Designing a nanobody against a Pseudomonas putida tail assembly chaperone

The binder covers a helical surface of this tail assembly chaperone, where alanines and valines lie beside charged residues, and reaches onto neighboring loops. All complexes described here are computer models, and every binding outcome is a prediction drawn from them.

Target sequence: MRYFKEPETGQIFAYEDETEDSVILPQLVLLTQAEVDDLLSKKHRDEQMGREAVWVAAEMAVVADQLLMHEDGDDMAVTTPEAWKDYRKALRRWVEGAEFFPNQEHRPVRPV

Starting nanobody: EVQLQASGGGLVQAGGSLRLSCAASGSIIVPYQMAWYRQSPGKERELVAKSIYVKTKYADSVKGRFTISNDAAKNTVDLQMNSLKPEDTAVYYCNAVVYYLDDGGVRRADVWGQGTQVTVSS

The two are predicted to dock like this:
Amino acid sequence: MRYFKEPETGQIFAYEDETEDSVILPQLVLLTQAEVDDLLSKKHRDEQMGREAVWVAAEMAVVADQLLMHEDGDDMAVTTPEAWKDYRKALRRWVEGAEFFPNQEHRPVRPV
Amino acid sequence: EVQLQASGGGLVQAGGSLRLSCAASGSIIVPYQMAWYRQSPGKERELVAKSIYVKTKYADSVKGRFTISNDAAKNTVDLQMNSLKPEDTAVYYCNAVVYYLDDGGVRRADVWGQGTQVTVSS
């Protein structure tokens, strides 16, 4: 995969290595390996952060449901309201800057 | 879009065993709860087993004979049915509450699978 930049717009184009040079617009500038590495690293980081934000949103919905079950006296509620509230606080702190973020192995864990 | 598929039904003699499996497909973000229901002809659908996270509940008629469990290797929720009785004859349905991602963000779905027939002969 070869990466090119349109110098006026900054737009990035990617071509398979098998792509003939004649189909690549001549004004595009080939990225260096260092530039490619930086581009892909930033893309990967952004994807990881987005994945974690979506996961947190879904877990927040689980917390909300469990807290409602506790308030209703539903016997399917698990643990205690305080344990779920502590988990919710941990979920709010699972953002960029948190220790080990965005490593899935270190996500907050549901109370038991 | 999330879909459930139940399998493992069949014909068995009284006293026998069957294991039902419920597989989910689609873009599920987090699992939350799973349940098995059953419906006999002329009767209302009834809850058989329910699992929410680490907690399970069973209908009184199946306690001690049926076990709901997760199979992480197959990504399924299973119902092990032992000591089957003719009264257990029914169509069994799996149900799940899951969270998935669509264009509007994280959504809650209450999803039902197609039924699988269990027939217990005397």

Numbering runs sequentially along each chain rather than following an antibody scheme. Residues are the binder's unless called the target's. Each mutant is built on the baseline, the best design so far, and compared with it.

Evaluate Y32L/Y99D/V106T: better binder, worse binder, or equivalent? Y32 touches target V62 and hydrogen bonds to target D65 and Q66. Y99 covers target A58, A61 and V62, and V106 covers target V54, A57 and A58.

Prediction: Worse binder, with no reliable placement on the target. Losing hydrogen bonds while putting polar groups against a nonpolar patch may be responsible.

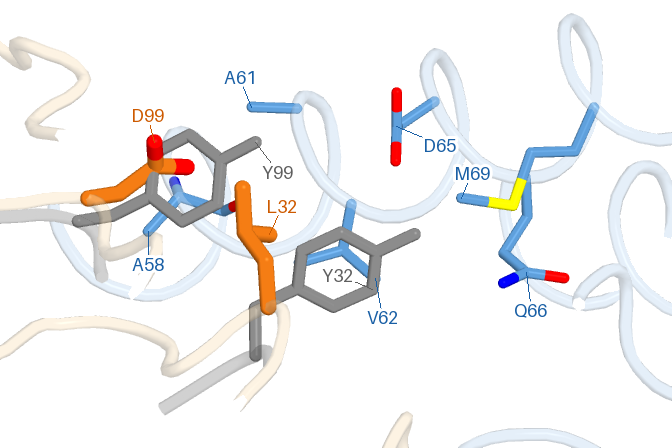
Y32L and Y99D overlaid on the baseline pose near target A58, V62 and D65, with old side chains gray, new ones orange and target residues blue. Dashes in these pictures mark polar contacts in a single prediction; only those that persist from model to model count as bonds in the text.

Say we engineer I29T/Y32R/K50V/K55S into the binder. Gain, loss, or no real change? I29 touches target V54 and A58, Y32 bonds to target D65 and Q66, and both lysines lean on target M76.

Prediction: Loss. The complex is uncertain, but shorter side chains and a missing aromatic ring could leave less surface buried.

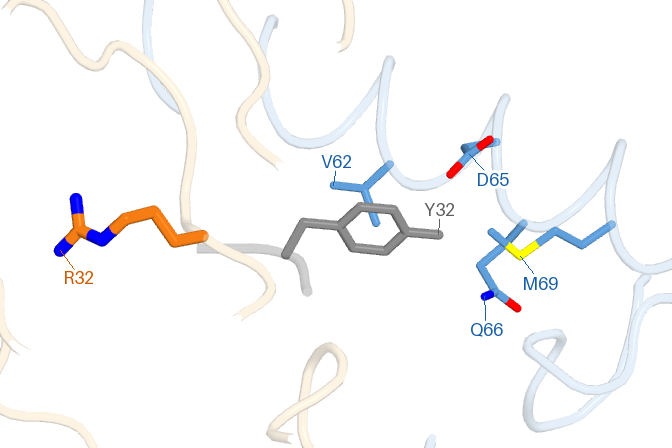
Y32R near target V62, D65 and Q66.

What happens to binding if I introduce I29V/V30R/G105E? I29 sits against target V54 and A58, V30 meets target A58 and E59, and G105 has no lasting contact.

Prediction: Binding decreases, and no dependable pose emerges. Arginine at 30 may be too long and polar for the helix face.

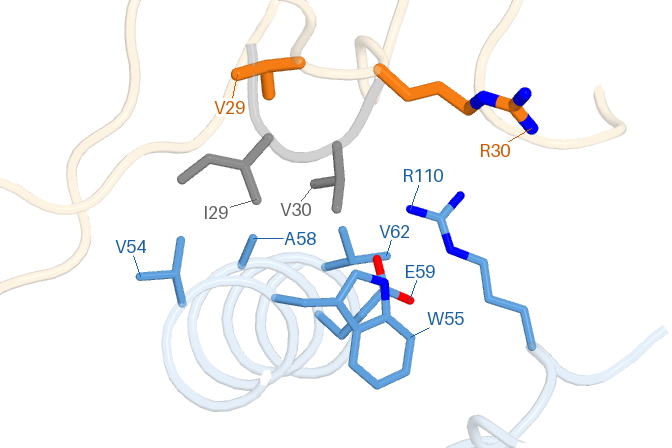
V30R and I29V near target V54, A58 and E59.

Is I29V/V54Q/K57S/V106I better, worse, or equivalent? I29 and V106 share target V54 and A58. Binder V54 touches target V78, and K57 forms a salt bridge with target D75.

Prediction: Worse, without a trustworthy pose. Serine cannot keep the salt bridge, though any of the substitutions could contribute.

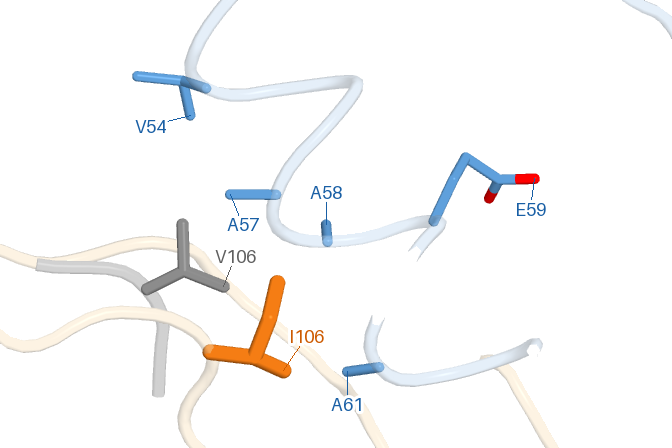
V106I overlaid on the baseline pose near target V54, A57 and A58.

Would V30I/Q33R/I52Q bring a gain, a loss, or no real change? V30 meets target A58 and E59, Q33 has no stable partner, and I52 rests on target M76.

Prediction: Gain, and this becomes the baseline. The binder shifts: I30 covers target V54, W55 and A58, Q52 hydrogen bonds to target D65, and I28 reaches target R51 and V54. R33 makes no steady contact, and P31 loses its backbone bond to target R110. Fuller nonpolar packing plausibly helps, but no substitution is tested alone.

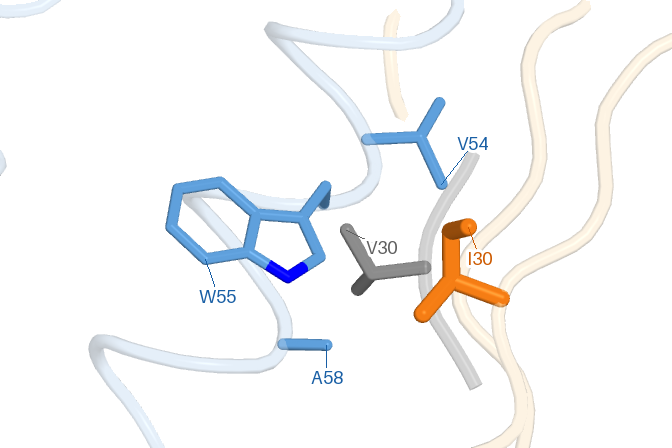
V30I near target V54, W55 and A58, with the old binder overlaid on the new pose.

What happens to binding with I28N/Q52L/V54P/G105K? I28 touches target R51 and V54, Q52 bonds to target D65, binder V54 now only grazes target V78, and G105 is free.

Prediction: Binding increases, and all these substitutions carry forward. P54 and Y53 settle against target V78. N28 keeps target R51, L52 gives up the hydrogen bond, and K105 finds no partner. Proline may stiffen CDR2 in a useful shape.

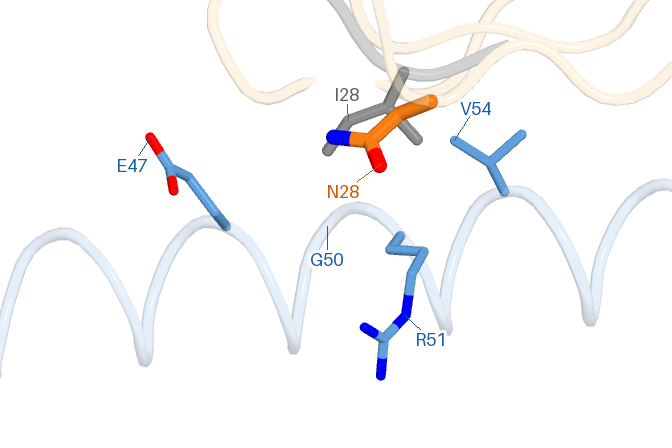
I28N near target G50, R51 and V54.

Evaluate I30R/Y99D/Y100W/V106M: better, worse, or equivalent? I30, Y99 and V106 together cover target A53, V54, A57, A58 and A61, while Y100 brushes target V54.

Prediction: A much worse binder, with no convincing pose. Burying new charges against this nonpolar stretch is probably costly, since they must shed water.

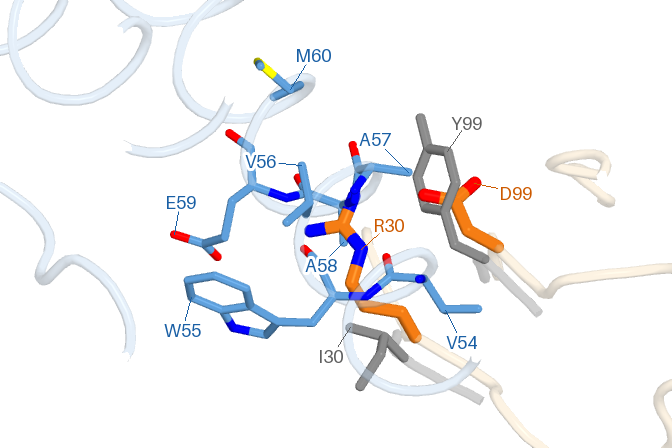
I30R and Y99D overlaid on the baseline pose near target V54, A57 and A58.

Say we engineer in N28F/Y32H/L52M/P54E. Gain, loss, or no real change? N28 touches target R51, Y32 lies on target A61 and V62 and bonds to target D65, L52 skims target D65, and P54 meets target V78.

Prediction: A large loss. F28 and H32 preserve the old contacts, M52 grazes target D65 and M76, and E54 forms a salt bridge with target R110. However, Y53 leaves target V78, W84 and R110 for target D65 and M69, which may cost more than the bridge returns.

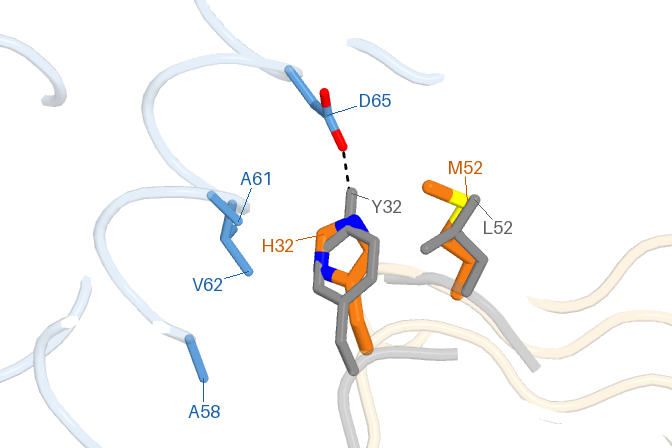
Y32H and L52M near target A61, V62 and D65.

If I introduce I30L/Y32M/Y53F/P54I, what happens to binding? I30 and Y32 lie along the target helix, and P54 touches target V78. Y53 nestles among target V62, Q66, V78, W84 and R110.

Prediction: Binding drops sharply, and the placement is unreliable. All the replacements are hydrophobic, which suggests that shape or the tyrosine hydroxyls also matter.

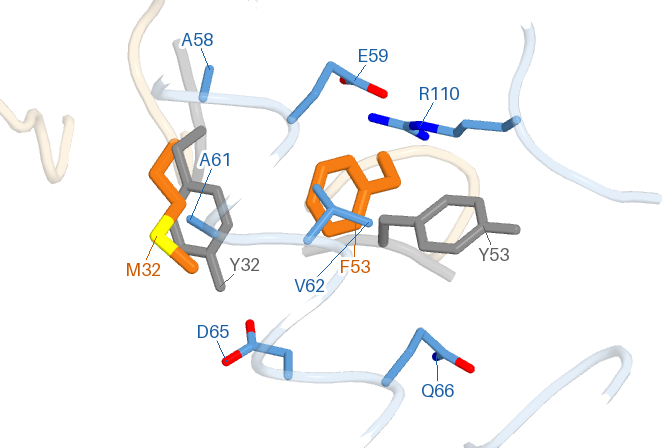
Y53F and Y32M overlaid on the baseline pose near target V62, D65, Q66 and R110.

Does Y53H/P54R/K55I/L101I make a better, worse, or equivalent binder? Y53 and P54 share target V78, K55 leans on target M76, and L101 touches target G50 and V54.

Prediction: Far worse, with no credible pose. Histidine may underfill the tyrosine's site, and R54 could bring positive charge near target R110.

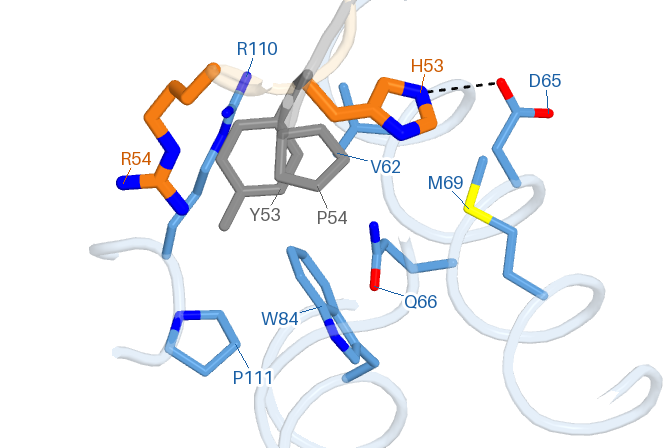
Y53H and P54R near target Q66, W84 and R110.

Gain, loss, or no real change from L52P/P54A/L101M? L52 skims target D65, P54 rests on target V78, and L101 meets target G50 and V54.

Prediction: A heavy loss. M101 keeps the leucine's contacts, but P52 only grazes target M76, A54 only grazes target R110, and Y53 leaves target V78. Moving the proline probably reshapes CDR2 unfavorably.

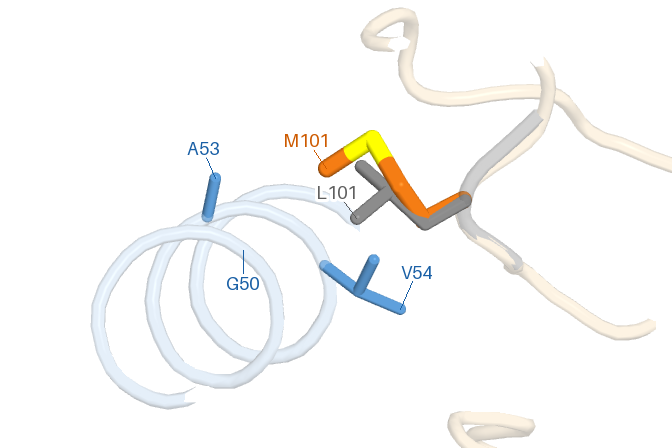
L101M near target G50, A53 and V54.

What does I30V/P54N/L101F/V106P do to binding? I30 touches target V54 and A58, P54 target V78, L101 target G50 and V54, and V106 target A53 and V54.

Prediction: Binding falls steeply. F101 keeps its partners, V30 adds target W55, P106 adds target A57, and N54 hydrogen bonds to target R110. Yet Y53 again abandons target V78, W84 and R110, supporting the idea that P54 holds it in place.

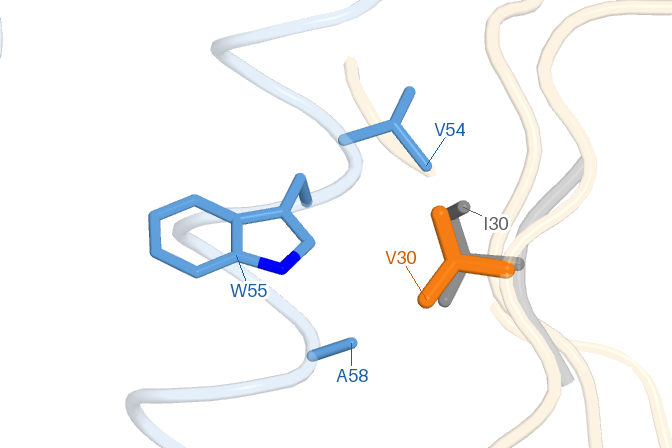
I30V near target V54, W55 and A58.

Evaluate N28L/L52I/Y53A/L101E: better, worse, or equivalent? N28 touches target R51, L52 skims target D65, Y53 sits between the target's helix and loops, and L101 meets target G50 and V54.

Prediction: Worse binder. The pose shifts, with L28 still on target R51, I52 against target M69 and M76, and E101 on target V54. A53 only brushes target V78, so the missing ring is a likely cause.

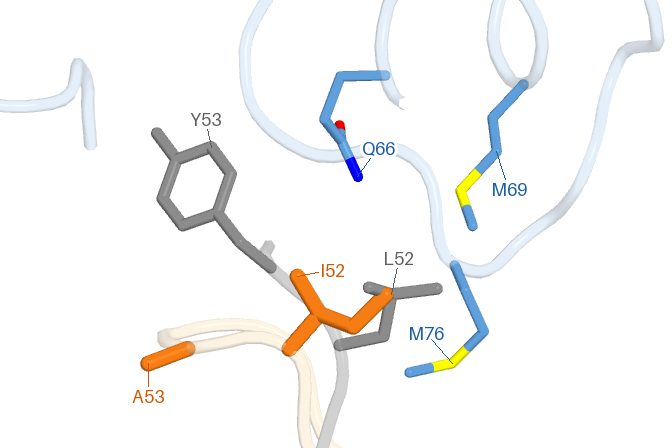
Y53A and L52I near target Q66, M69 and M76, with the old binder overlaid on the new pose.

Suppose we build N28L/Y32Q/K55N/Y99M. Gain, loss, or no real change? N28 meets target R51, K55 meets target M76, and Y32 and Y99 span the target helix from A57 to D65.

Prediction: A large loss, with the complex unresolved. Flexible chains may cover the helix less well than aromatic rings.

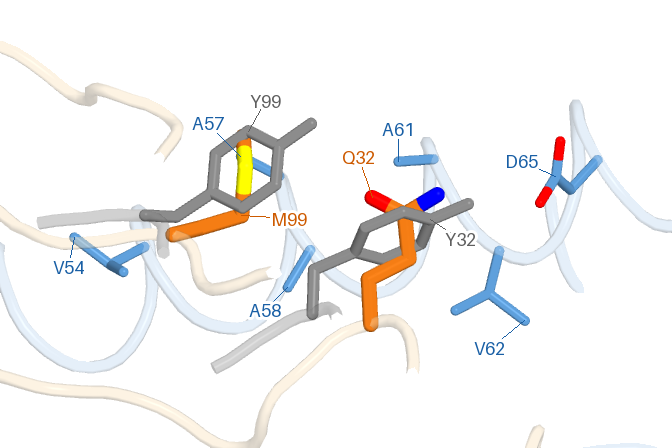
Y99M and Y32Q near target A58, A61, V62 and D65.

I plan to introduce Y32L/K55I/Y100I/V106W. What happens to binding? Y32 bonds to target D65, K55 touches target M76, Y100 grazes target V54, and V106 sits on target A53 and V54.

Prediction: Binding decreases greatly, and no reliable pose appears. Leucine cannot hydrogen bond through its side chain, and tryptophan may crowd the helix.

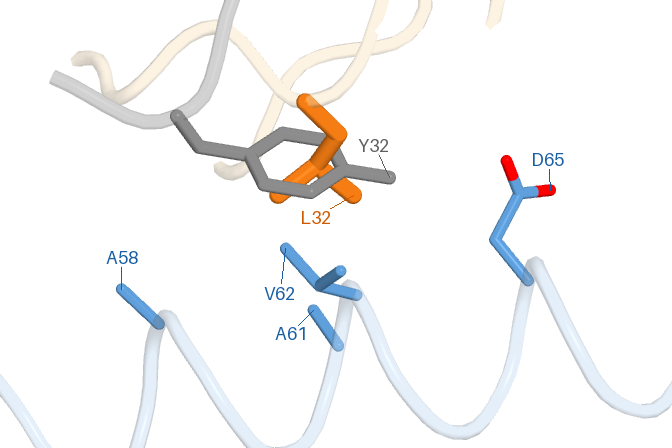
Y32L near target A61, V62 and D65.

Is N28I/I30R/P54V/Y99F better, worse, or equivalent? N28 touches target R51, I30 target V54 and A58, P54 target V78, and Y99 target A57, A58 and A61.

Prediction: Much worse. R30 forms a salt bridge with target E59 but sits near the like charge of target R110. I28 loses steady contact, binder V54 hardly reaches target V78, and F99 keeps only target A58 and A61. Repulsion and thinner packing probably outweigh the bridge.

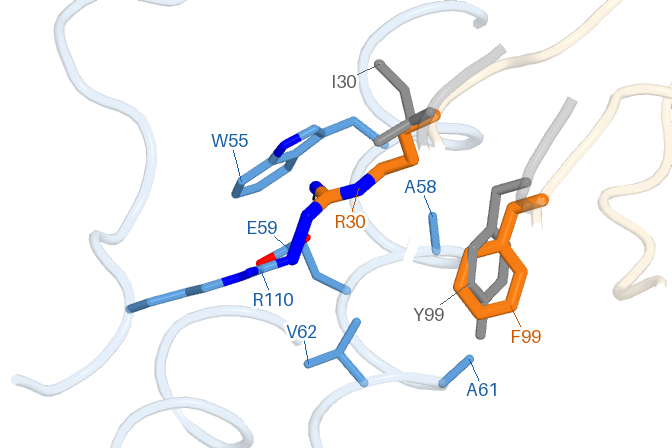
I30R and Y99F near target A58, E59 and R110, with the old binder overlaid on the new pose.

Say we make N28Y/I30M/Y99L/L101R. Gain, loss, or no real change? These positions line the target helix: N28 at R51, I30 at V54 and A58, Y99 from A57 to A61, and L101 at G50 and V54.

Prediction: A large loss, without a dependable pose. Losing the ring at 99 or adding charge at 101 could each disturb the fit.

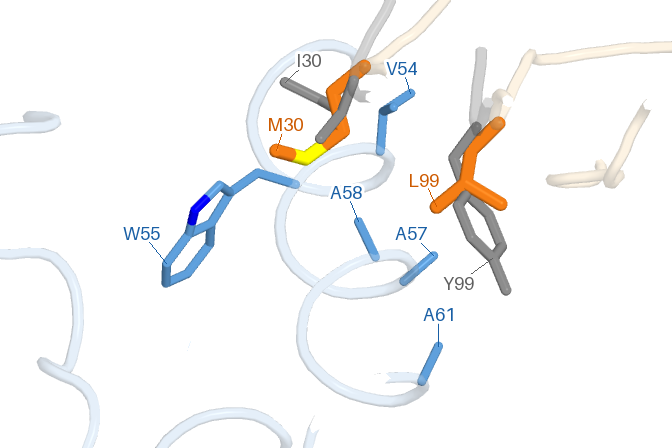
Y99L and I30M overlaid on the baseline pose near target V54, A57 and A58.

What happens to binding with P31L/M34A/Y99F/L101G? P31 and M34 have no steady target contact. Y99 covers target A57, A58 and A61, and L101 touches target G50 and V54.

Prediction: Binding increases, giving a new baseline. F99 keeps the tyrosine's contacts, L31 and A34 stay off the target, and G101 just brushes target V54. N28 trades target R51 for target V54 and a hydrogen bond to the backbone of target G50, while I30 regains target W55. Removing the leucine may make room for N28, though the credit cannot be separated.

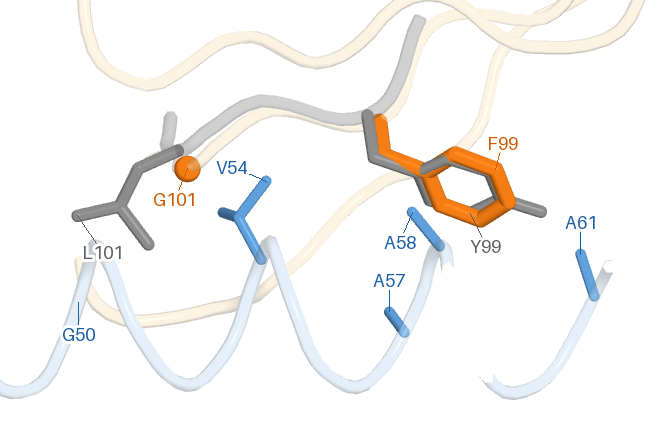
Y99F and L101G near target G50, V54, A58 and A61.

This mutant is the overall best, predicted to bind far better than the start, with a confidently modeled interface.

Final sequence: EVQLQASGGGLVQAGGSLRLSCAASGSNIILYRAAWYRQSPGKERELVAKSLYPKTKYADSVKGRFTISNDAAKNTVDLQMNSLKPEDTAVYYCNAVVFYGDDGKVRRADVWGQGTQVTVSS

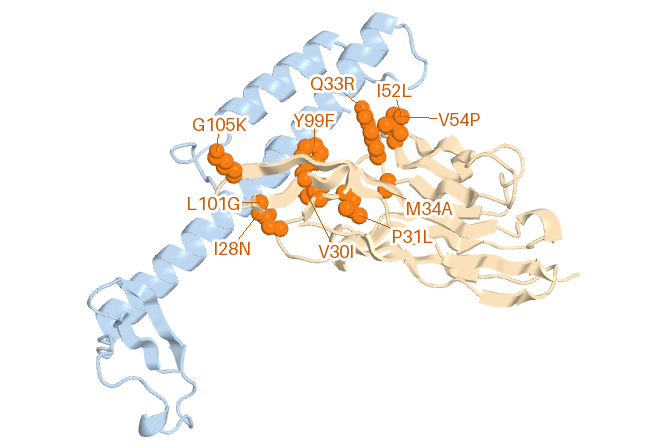
The final complex, with the target pale blue, the binder pale orange and side chains that differ from the start as orange spheres.

What does this target want from a binder? The predictions favor nonpolar cover for its helix from A53 to V62: isoleucine at binder position 30, an aromatic ring at 99 and a compact valine at 106. N28 adds a backbone hydrogen bond to target G50, while position 101 needs no bulk. Target D65 takes polar partners, a hydrogen bond from Y32 and, in the final model, a salt bridge from R33.

In CDR2, the models favor Y53 against target V62, Q66, V78, W84 and R110, followed by P54, with L52, K55 and K57 gathered around target M76. They disfavor replacing Y32, Y53 or P54, placing charge at 30 or 99, and trading snug packing for a new polar bond. Because substitutions always come in groups, these preferences remain inferences.